# Substitutions in a nanobody directed at an acyl carrier protein

The target is an acyl carrier protein from Bacillota, a member of a family of small proteins that carry acyl chains between enzymes. Its binding site spans helices and adjoining loops, with exposed hydrophobic side chains among polar and charged ones.

Target sequence: MMSRKEIMDKIQDIFRNNFDDDTLIITESTSAQDIEDWDSFEQMRLIVAMEHEFKIKLDIRAVAALKDVGDMSRLIEKKLSIAQ

Starting nanobody (VHH) sequence: QVQLQESGGGSVQPGGSLTLSCAASGYPLSDLNMGWFRQAPGKENEGVAAISASDDLTTYADSVKGRFTISRDNAKDTVYLRMNSLKPEDTAIYYCASLVMGKRFLLPFAYWGQGTQVTVSS

Predicted structure:
């Protein structure tokens, strides 16, 4: 079972790769307001990258209700527990 | 408000091809990030492909990469999903959507079409 910290570390790597910025710091409170280039297309790229990394399927309505990366990490954690 | 109408669905055998169309009206397609989504009974509404407004950049779900192609024709206000090498797992209702960000982290307000059925069966 992947820990919350391991999930957050992978999310940081995903964001750094997606935005081509190895210095980017992602916290549980990070939201689209914190990253200038984070628009709706980049959001879809991030969703696809997370599905690939964690081998899960994310319901787009559930993702749309999220407030920050912390909520995303909890959704991923929940999906990983169900997939077992 | 943008209005979207999907077409081109149908039944095909495994290995077959279909091209879905999404006609947009009420707003310039060239200003919209667009996506295709699908939902089979009892399954999540999952993203299939997306295309950016400004750069025509694309992204695809792993399950369709290499088989599906999203494209747009702004002169016709139409987005396409060309689907090759179709599998039974691709059976679903397919929706096109315009993608916008809400005020919060991840609230894309999407304007959705009514969907078009794709059925892949032998």
């Amino acid at each position: 079972m992947m820990s919350r910290k391991e999930i957050m570390d992978k999310i940081q790597d995903i964001f750094r790769n997606n935005f081509d910025d190895d210095t980017l710091i992602i916290t549980e409170s990070t939201s689209a307001q914190d990253i200038e280039d984070w628009d709706s297309f980049e959001q879809m790229r991030l969703i696809v990258a997370m599905e690939h990394e964690f081998k899960i399927k994310l319901d787009i309505r559930a993702v749309a209700a999220l407030k920050d990366v912390g909520d995303m990490s909890r959704l991923i954690e929940k999906k990983l527990s169900i997939a077992q | 408000q943008v209005q979207l109408q999907e077409s081109g669905g149908g039944s095909v055998q495994p290995g077959g091809s279909l091209t879905l169309s999404c006609a947009a009206s009420g707003y310039p397609l060239s200003d919209l990030n667009m996506g295709w989504f699908r939902q089979a009974p009892g399954k999540e509404n999952e993203g299939v492909a997306a295309i950016s407004a400004s750069d025509d950049l694309t992204t695809y779900a792993d399950s369709v990469k290499g088989r599906f192609t999203i494209s747009r024709d702004n002169a016709k206000d139409t987005v396409y999903l060309r689907m090759n090498s179709l599998k039974p797992e691709d059976t679903a209702i397919y929706y096109c959507a315009s993608l916008v960000m809400g005020k919060r982290f991840l609230l894309p307000f999407a304007y959705w079409g009514q969907g078009t059925q794709v059925t892949v069966s032998s």

Numbering is sequential along each chain rather than by an antibody scheme. All structures and outcomes here are predictions, with no measured affinities behind them.

In the starting design, binder Ala50, Ser52, Leu57 and Thr59 in CDR2 gather around target Phe41, joined by Asn33 in CDR1. CDR3 lies across target Trp38, Asp39, Ser40 and the stretch from Val63 onward, while the framework meets target Asp59 and Ile60. Each trial is made from, and compared with, the working design, meaning the best one so far.

## Trial 1: Ser52 to Tyr

Ser52 to Tyr in CDR2 is predicted to be very harmful. The serine rests against target Phe41, whereas the variant has no reliable pose. A phenol ring may be too large for this space.

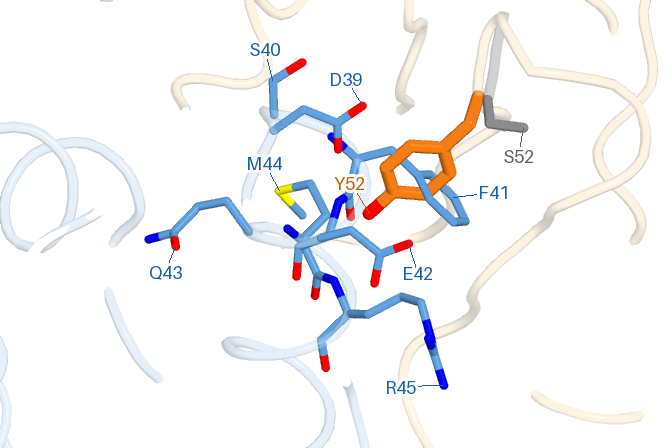
Ser52 to Tyr, overlaid on the earlier pose near target Phe41, with the old side chain gray, the new one orange and target residues blue. These views use one predicted model apiece and draw its polar contacts as dashes; the discussion ignores those that don't recur across predictions.

## Trial 2: Met101 to Ile

With Met101 to Ile in CDR3, the modelled interface deteriorates. Methionine lies against target Asp39 and Ser40, but isoleucine only grazes Ser40, perhaps because its shorter, branched chain lacks the reach.

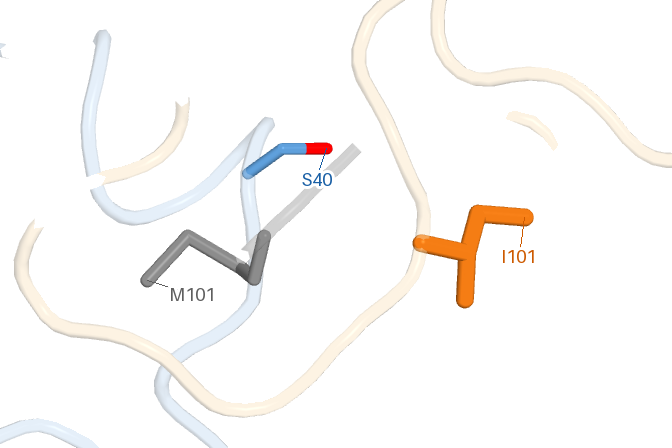
Met101 to Ile beside target Ser40, with the old binder overlaid on the new pose.

## Trial 3: Leu106 to Tyr

Leu106 to Tyr in CDR3 is expected to make little difference and is not kept. Leucine sits against target Trp38, Gln43, Val63 and Leu66, while tyrosine merely brushes Gln43, suggesting that this packing is dispensable.

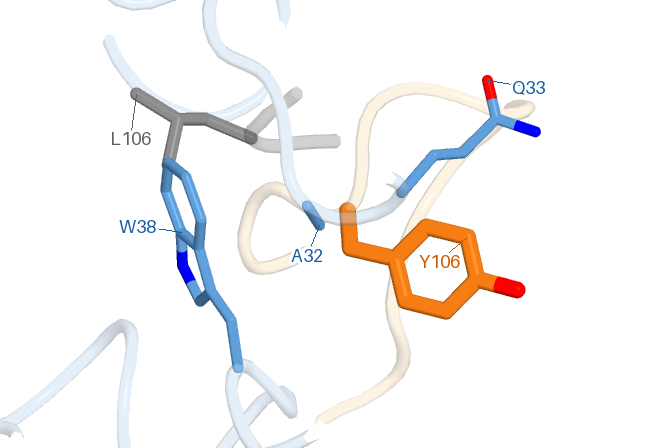
Leu106 to Tyr near target Ala32, Gln33 and Trp38, with the old binder overlaid on the new pose.

## Trial 4: Ser54 to Arg

Ser54 to Arg in CDR2 is expected to help, and it enters the working design. Neither residue makes a steady target contact, and binder Lys103 loses its backbone hydrogen bond to target Gln33. The contacts do not explain the gain.

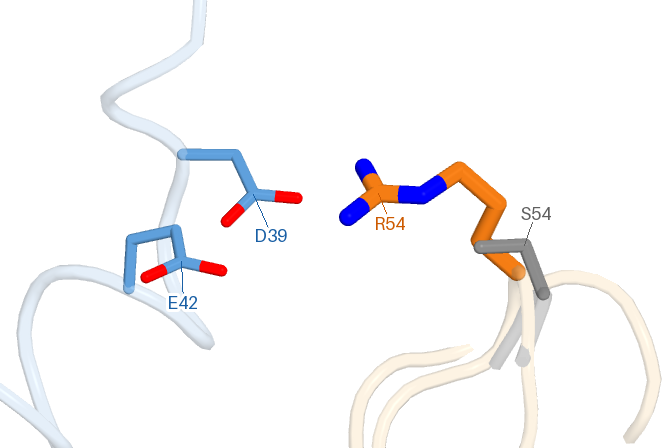
Ser54 to Arg, with target Asp39 and Glu42.

## Trial 5: Met101 to Leu

Met101 to Leu is predicted to be harmful. Methionine touches target Asp39, Ser40 and Gln43, whereas leucine holds no lasting contact. Binder Leu106 also loses target Gln43, although binder Asn33 gains a hydrogen bond to target Asp39. Hydrophobicity alone seems insufficient to replace methionine.

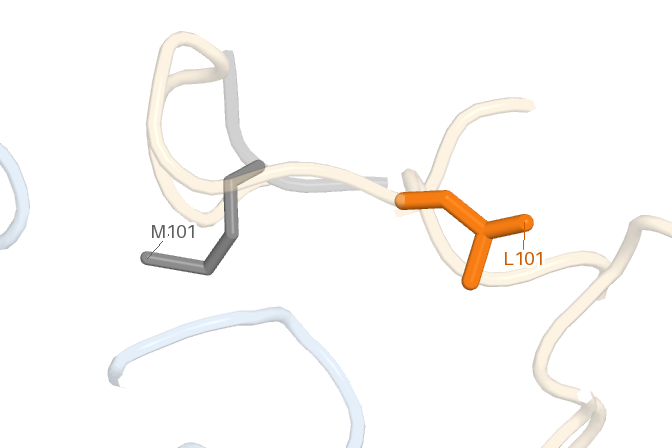
Met101 to Leu, with the old binder overlaid on the new pose and no target residue close enough to draw.

## Trial 6: Leu106 to Tyr

Leu106 to Tyr, now alongside binder Arg54, is predicted to be harmless but no better, so leucine stays. Contact with target Gln43, Val63 and Ala64 narrows to Ala64, again at no apparent cost.

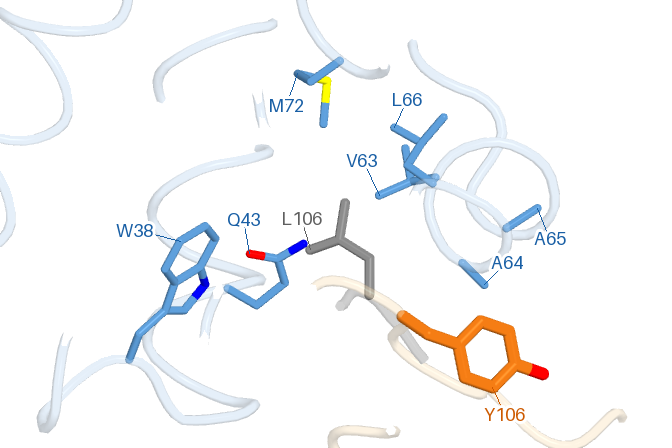
Leu106 to Tyr, with target Gln43, Val63 and Ala64.

## Trial 7: Asn33 to Leu, Arg54 to Leu, Leu57 to Met, Leu107 to Ile

Together, these substitutions across the three CDRs are expected to hurt badly. Beforehand, binder Asn33 hydrogen-bonds to target Ser40 and, like Leu57, touches target Phe41. Binder Leu107 skims target Ala64, and Arg54 has no steady partner. The variant cannot be placed with confidence. Losing the polar Asn33 side chain is a plausible cause, but it is not isolated.

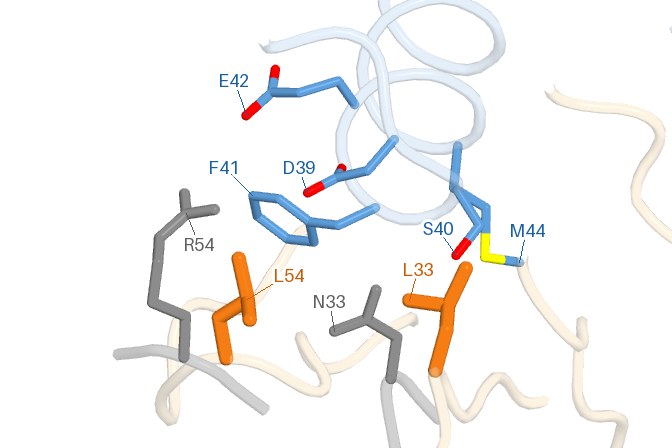
Asn33 to Leu and Arg54 to Leu, with target Asp39, Ser40, Phe41 and Glu42.

## Trial 8: Arg54 to Asn, Val100 to Arg, Met101 to His, Leu106 to Trp

This combination leaves the modelled interface about as good as before and is not adopted. Binder position 54 still lacks a steady contact, and Arg100 grazes target Ser40 as valine does. His101 only skims target Asp39 and Ser40, while Trp106 adds target Trp38, Leu66 and Met72 to leucine's contacts. The larger ring may offset losses elsewhere.

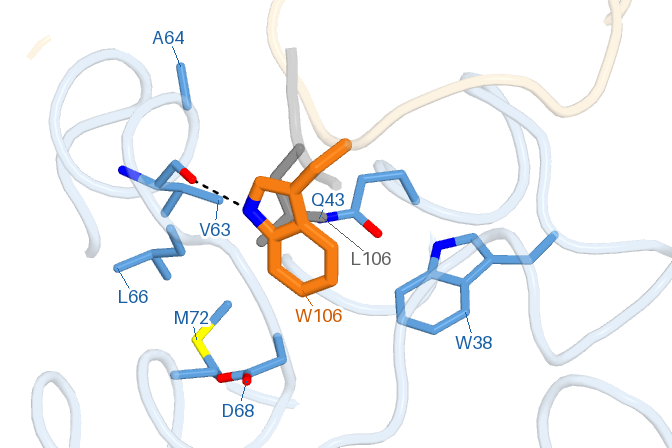
Leu106 to Trp, with target Trp38, Val63, Leu66 and Met72.

## Trial 9: Ala50 to Asp, Leu57 to Phe, Leu99 to Val, Phe109 to Ile

The modelled interface deteriorates sharply under these CDR2 and CDR3 substitutions, and no dependable pose emerges. In the working design, Ala50 meets target Phe41 and Met44, Leu57 meets Phe41, Leu99 makes a backbone hydrogen bond to target Ser40, and Phe109 has no steady contact. Burying aspartate against hydrophobic residues could be costly, though the other changes may contribute.

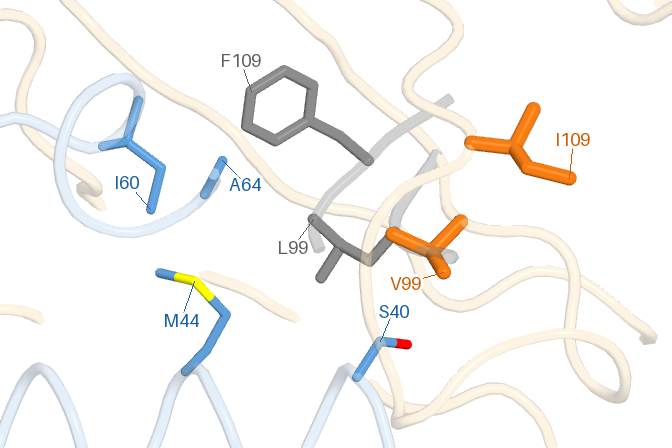
Phe109 to Ile and Leu99 to Val, overlaid on the earlier pose near target Ser40, Met44 and Ile60.

## Trial 10: Leu57 to Arg

Leu57 to Arg in CDR2 is predicted to be helpful and is carried forward. Arginine preserves the packing against target Phe41 and adds a salt bridge to target Glu42. Its long chain and charged tip appear to suit an aromatic ring beside an acid, outweighing the nearby positive charge of target Arg45 and the lost contact between binder Trp112 and target Ile60.

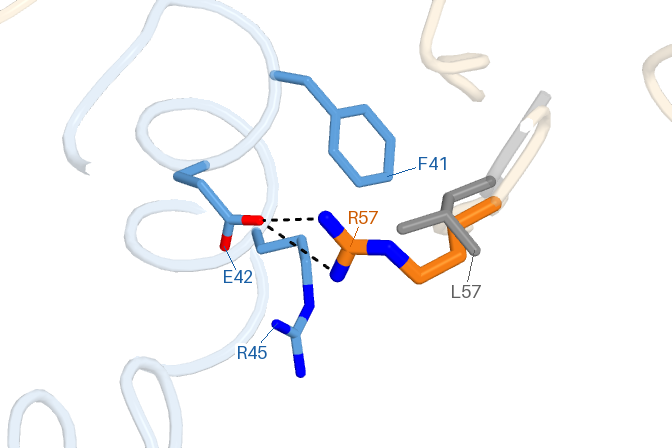
Leu57 to Arg, with target Phe41, Glu42 and Arg45.

## Trial 11: Ser52 to Tyr

In the new working design, Ser52 to Tyr is again expected to hurt severely. Serine's contact with target Phe41 gives way to an uncertain pose, supporting the inference that room here is limited.

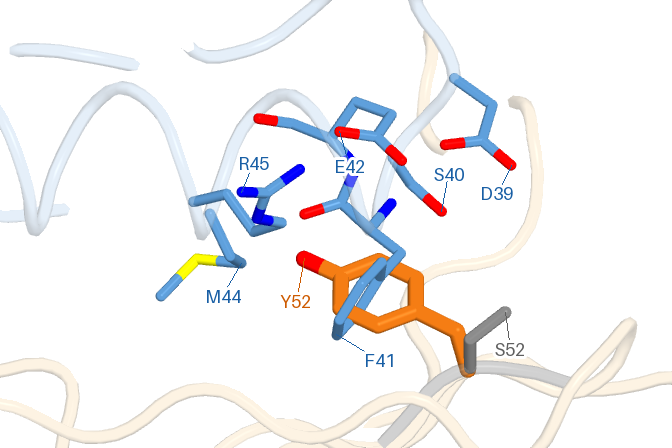
Ser52 to Tyr, overlaid on the earlier pose near target Ser40, Phe41 and Glu42.

## Trial 12: Ala50 to Trp, Arg57 to Asn, Met101 to Ile, Leu106 to Gln

This set is predicted to be very harmful. Binder Trp50 extends its packing to target Val48, but Asn57 keeps target Phe41 without the Glu42 salt bridge. Ile101 loses target Asp39 and Ser40, and Gln106, like the leucine it replaces, makes only glancing contacts. Binder Phe37 and Thr59 lose target Met44, and binder Asn45 loses its backbone hydrogen bond to target Asp59. Earlier trials implicate positions 57 and 101, but their shares are unknown.

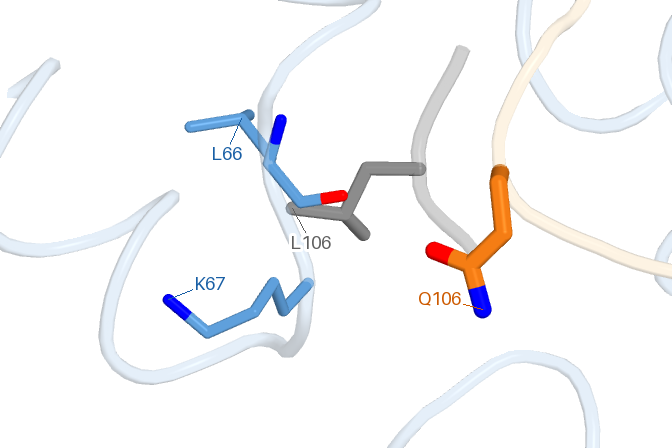
Leu106 to Gln near target Leu66 and Lys67, with the old binder overlaid on the new pose.

## Trial 13: Arg57 to Phe, Met101 to Lys, Leu106 to Ile, Pro108 to Phe

These substitutions are jointly expected to hurt. Binder Phe57 retains target Phe41 but cannot form the salt bridge, and Lys101 trades methionine's packing for a hydrogen bond to the backbone of target Trp38. In place of light contacts, Ile106 settles against target Trp38, Ser40 and Gln43, and Phe108 against target Ile60 and Ala64. The added CDR3 packing apparently fails to compensate.

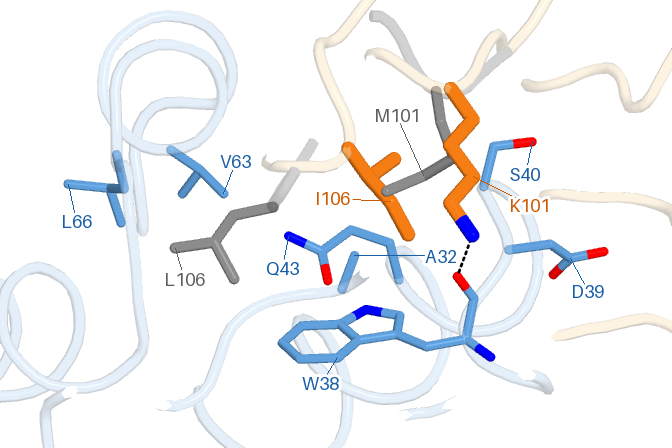
Leu106 to Ile and Met101 to Lys, with target Trp38, Asp39, Ser40 and Gln43.

## Trial 14: Leu106 to Tyr

Leu106 to Tyr, this time with binder Arg57 present, is expected neither to help nor to hurt and is not retained. Tyrosine rests on target Ala64 in place of leucine's faint contacts. Binder Leu107 shifts from Ala64 to target Ser40 and Gln43, and binder Phe105 gains target Met72, suggesting that CDR3 has several comparable arrangements.

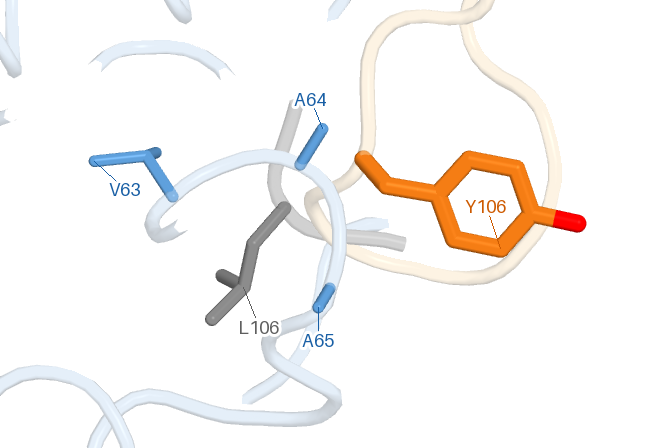
Leu106 to Tyr near target Val63, Ala64 and Ala65, with the old binder overlaid on the new pose.

## Trial 15: Ala50 to Tyr, Leu106 to Tyr, Leu107 to Thr, Pro108 to Leu

With these substitutions the modelled interface improves, and all four join the working design. Binder Tyr50 keeps target Phe41 and Met44 and reaches Val48. In CDR3, Tyr106 lies against target Ala32 and Gln33, Thr107 exchanges target Ala64 for Lys67, and Leu108 presses on target Ser40, which proline only brushes. Binder Trp112 regains target Ile60, while binder Phe37 and Thr59 lose Met44. Fuller coverage of the hydrophobic helix face may contribute, but no single substitution can be credited.

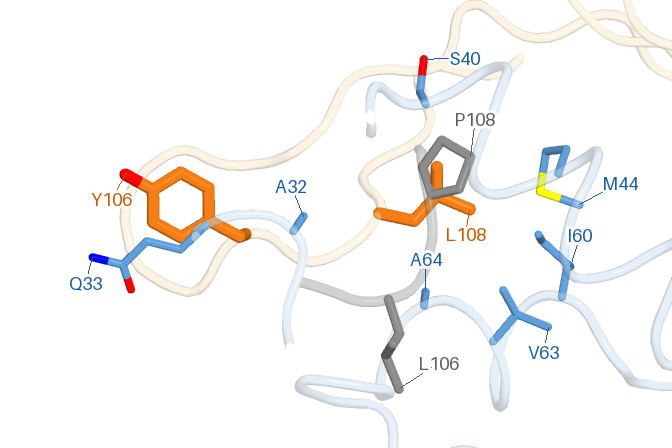
Leu106 to Tyr and Pro108 to Leu near target Ala32, Gln33 and Ser40, with the old binder overlaid on the new pose.

## Trial 16: Asn33 to Val, Arg57 to Ile, Thr59 to Trp, Thr107 to Met

This group is predicted to be highly harmful, leaving no trustworthy pose. Valine cannot reproduce the hydrogen bonds from binder Asn33 to target Asp39 and Ser40, nor isoleucine the salt bridge to target Glu42. Bulkier residues also replace Thr59, against target Phe41 and Arg45, and Thr107, against target Lys67. Lost polar pairing and crowding are both possible causes.

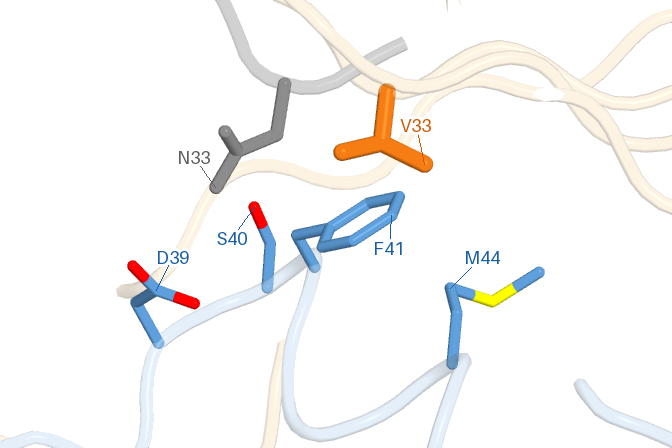
Asn33 to Val, with target Asp39, Ser40 and Phe41.

## Trial 17: Leu108 to Phe

Leu108 to Phe in CDR3 is expected to hurt, so leucine remains. The ring keeps target Ser40 and adds Gln43, Met44, Ile60, Val63 and Ala64, while binder Thr107 loses target Lys67. The wider packing does not explain the decline, although the ring may displace the neighbouring loop.

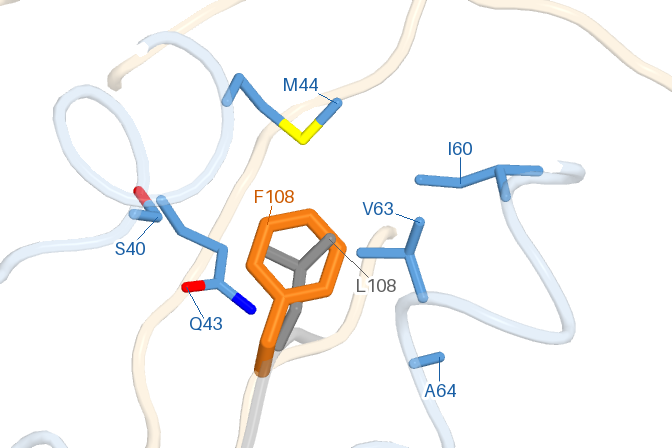
Leu108 to Phe, with target Ser40, Gln43, Met44 and Ile60.

## The final design

The best design comes from trial 15 and is predicted to be far better than the start. It carries Ala50 to Tyr, Ser54 to Arg, Leu57 to Arg, Leu106 to Tyr, Leu107 to Thr and Pro108 to Leu.

Final sequence: QVQLQESGGGSVQPGGSLTLSCAASGYPLSDLNMGWFRQAPGKENEGVAYISARDDRTTYADSVKGRFTISRDNAKDTVYLRMNSLKPEDTAIYYCASLVMGKRFYTLFAYWGQGTQVTVSS

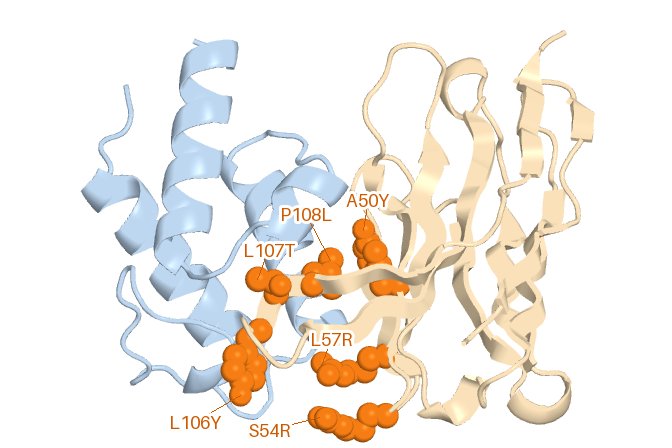
The final complex, with the target pale blue, the binder pale orange and side chains that differ from the start as orange spheres.

## What this target wants from a binder

The predictions favor a binder that surrounds target Phe41 and pairs with its polar neighbours. That means a small residue at binder position 52, arginine at 57 to reach target Glu42, and methionine at 101 against target Asp39 and Ser40. Binder Asn33 hydrogen-bonds to the same pair and appears worth keeping, although it is only ever replaced in combinations. Arginine is also favored at 54, without a steady contact. The unaltered framework supplies packing on target Ile60 and salt bridges from binder Glu44 and Glu46 to target Lys79 and Lys57, respectively.

Binder Tyr50, Tyr106, Thr107 and Leu108 are favored as a set, though position 106 alone accepts leucine or tyrosine about equally. The predictions argue against tyrosine at 52, isoleucine or leucine at 101, phenylalanine at 108 and, less certainly, aspartate at 50 or an aliphatic residue at 33. Broader hydrophobic contact from CDR3 is not in itself expected to help.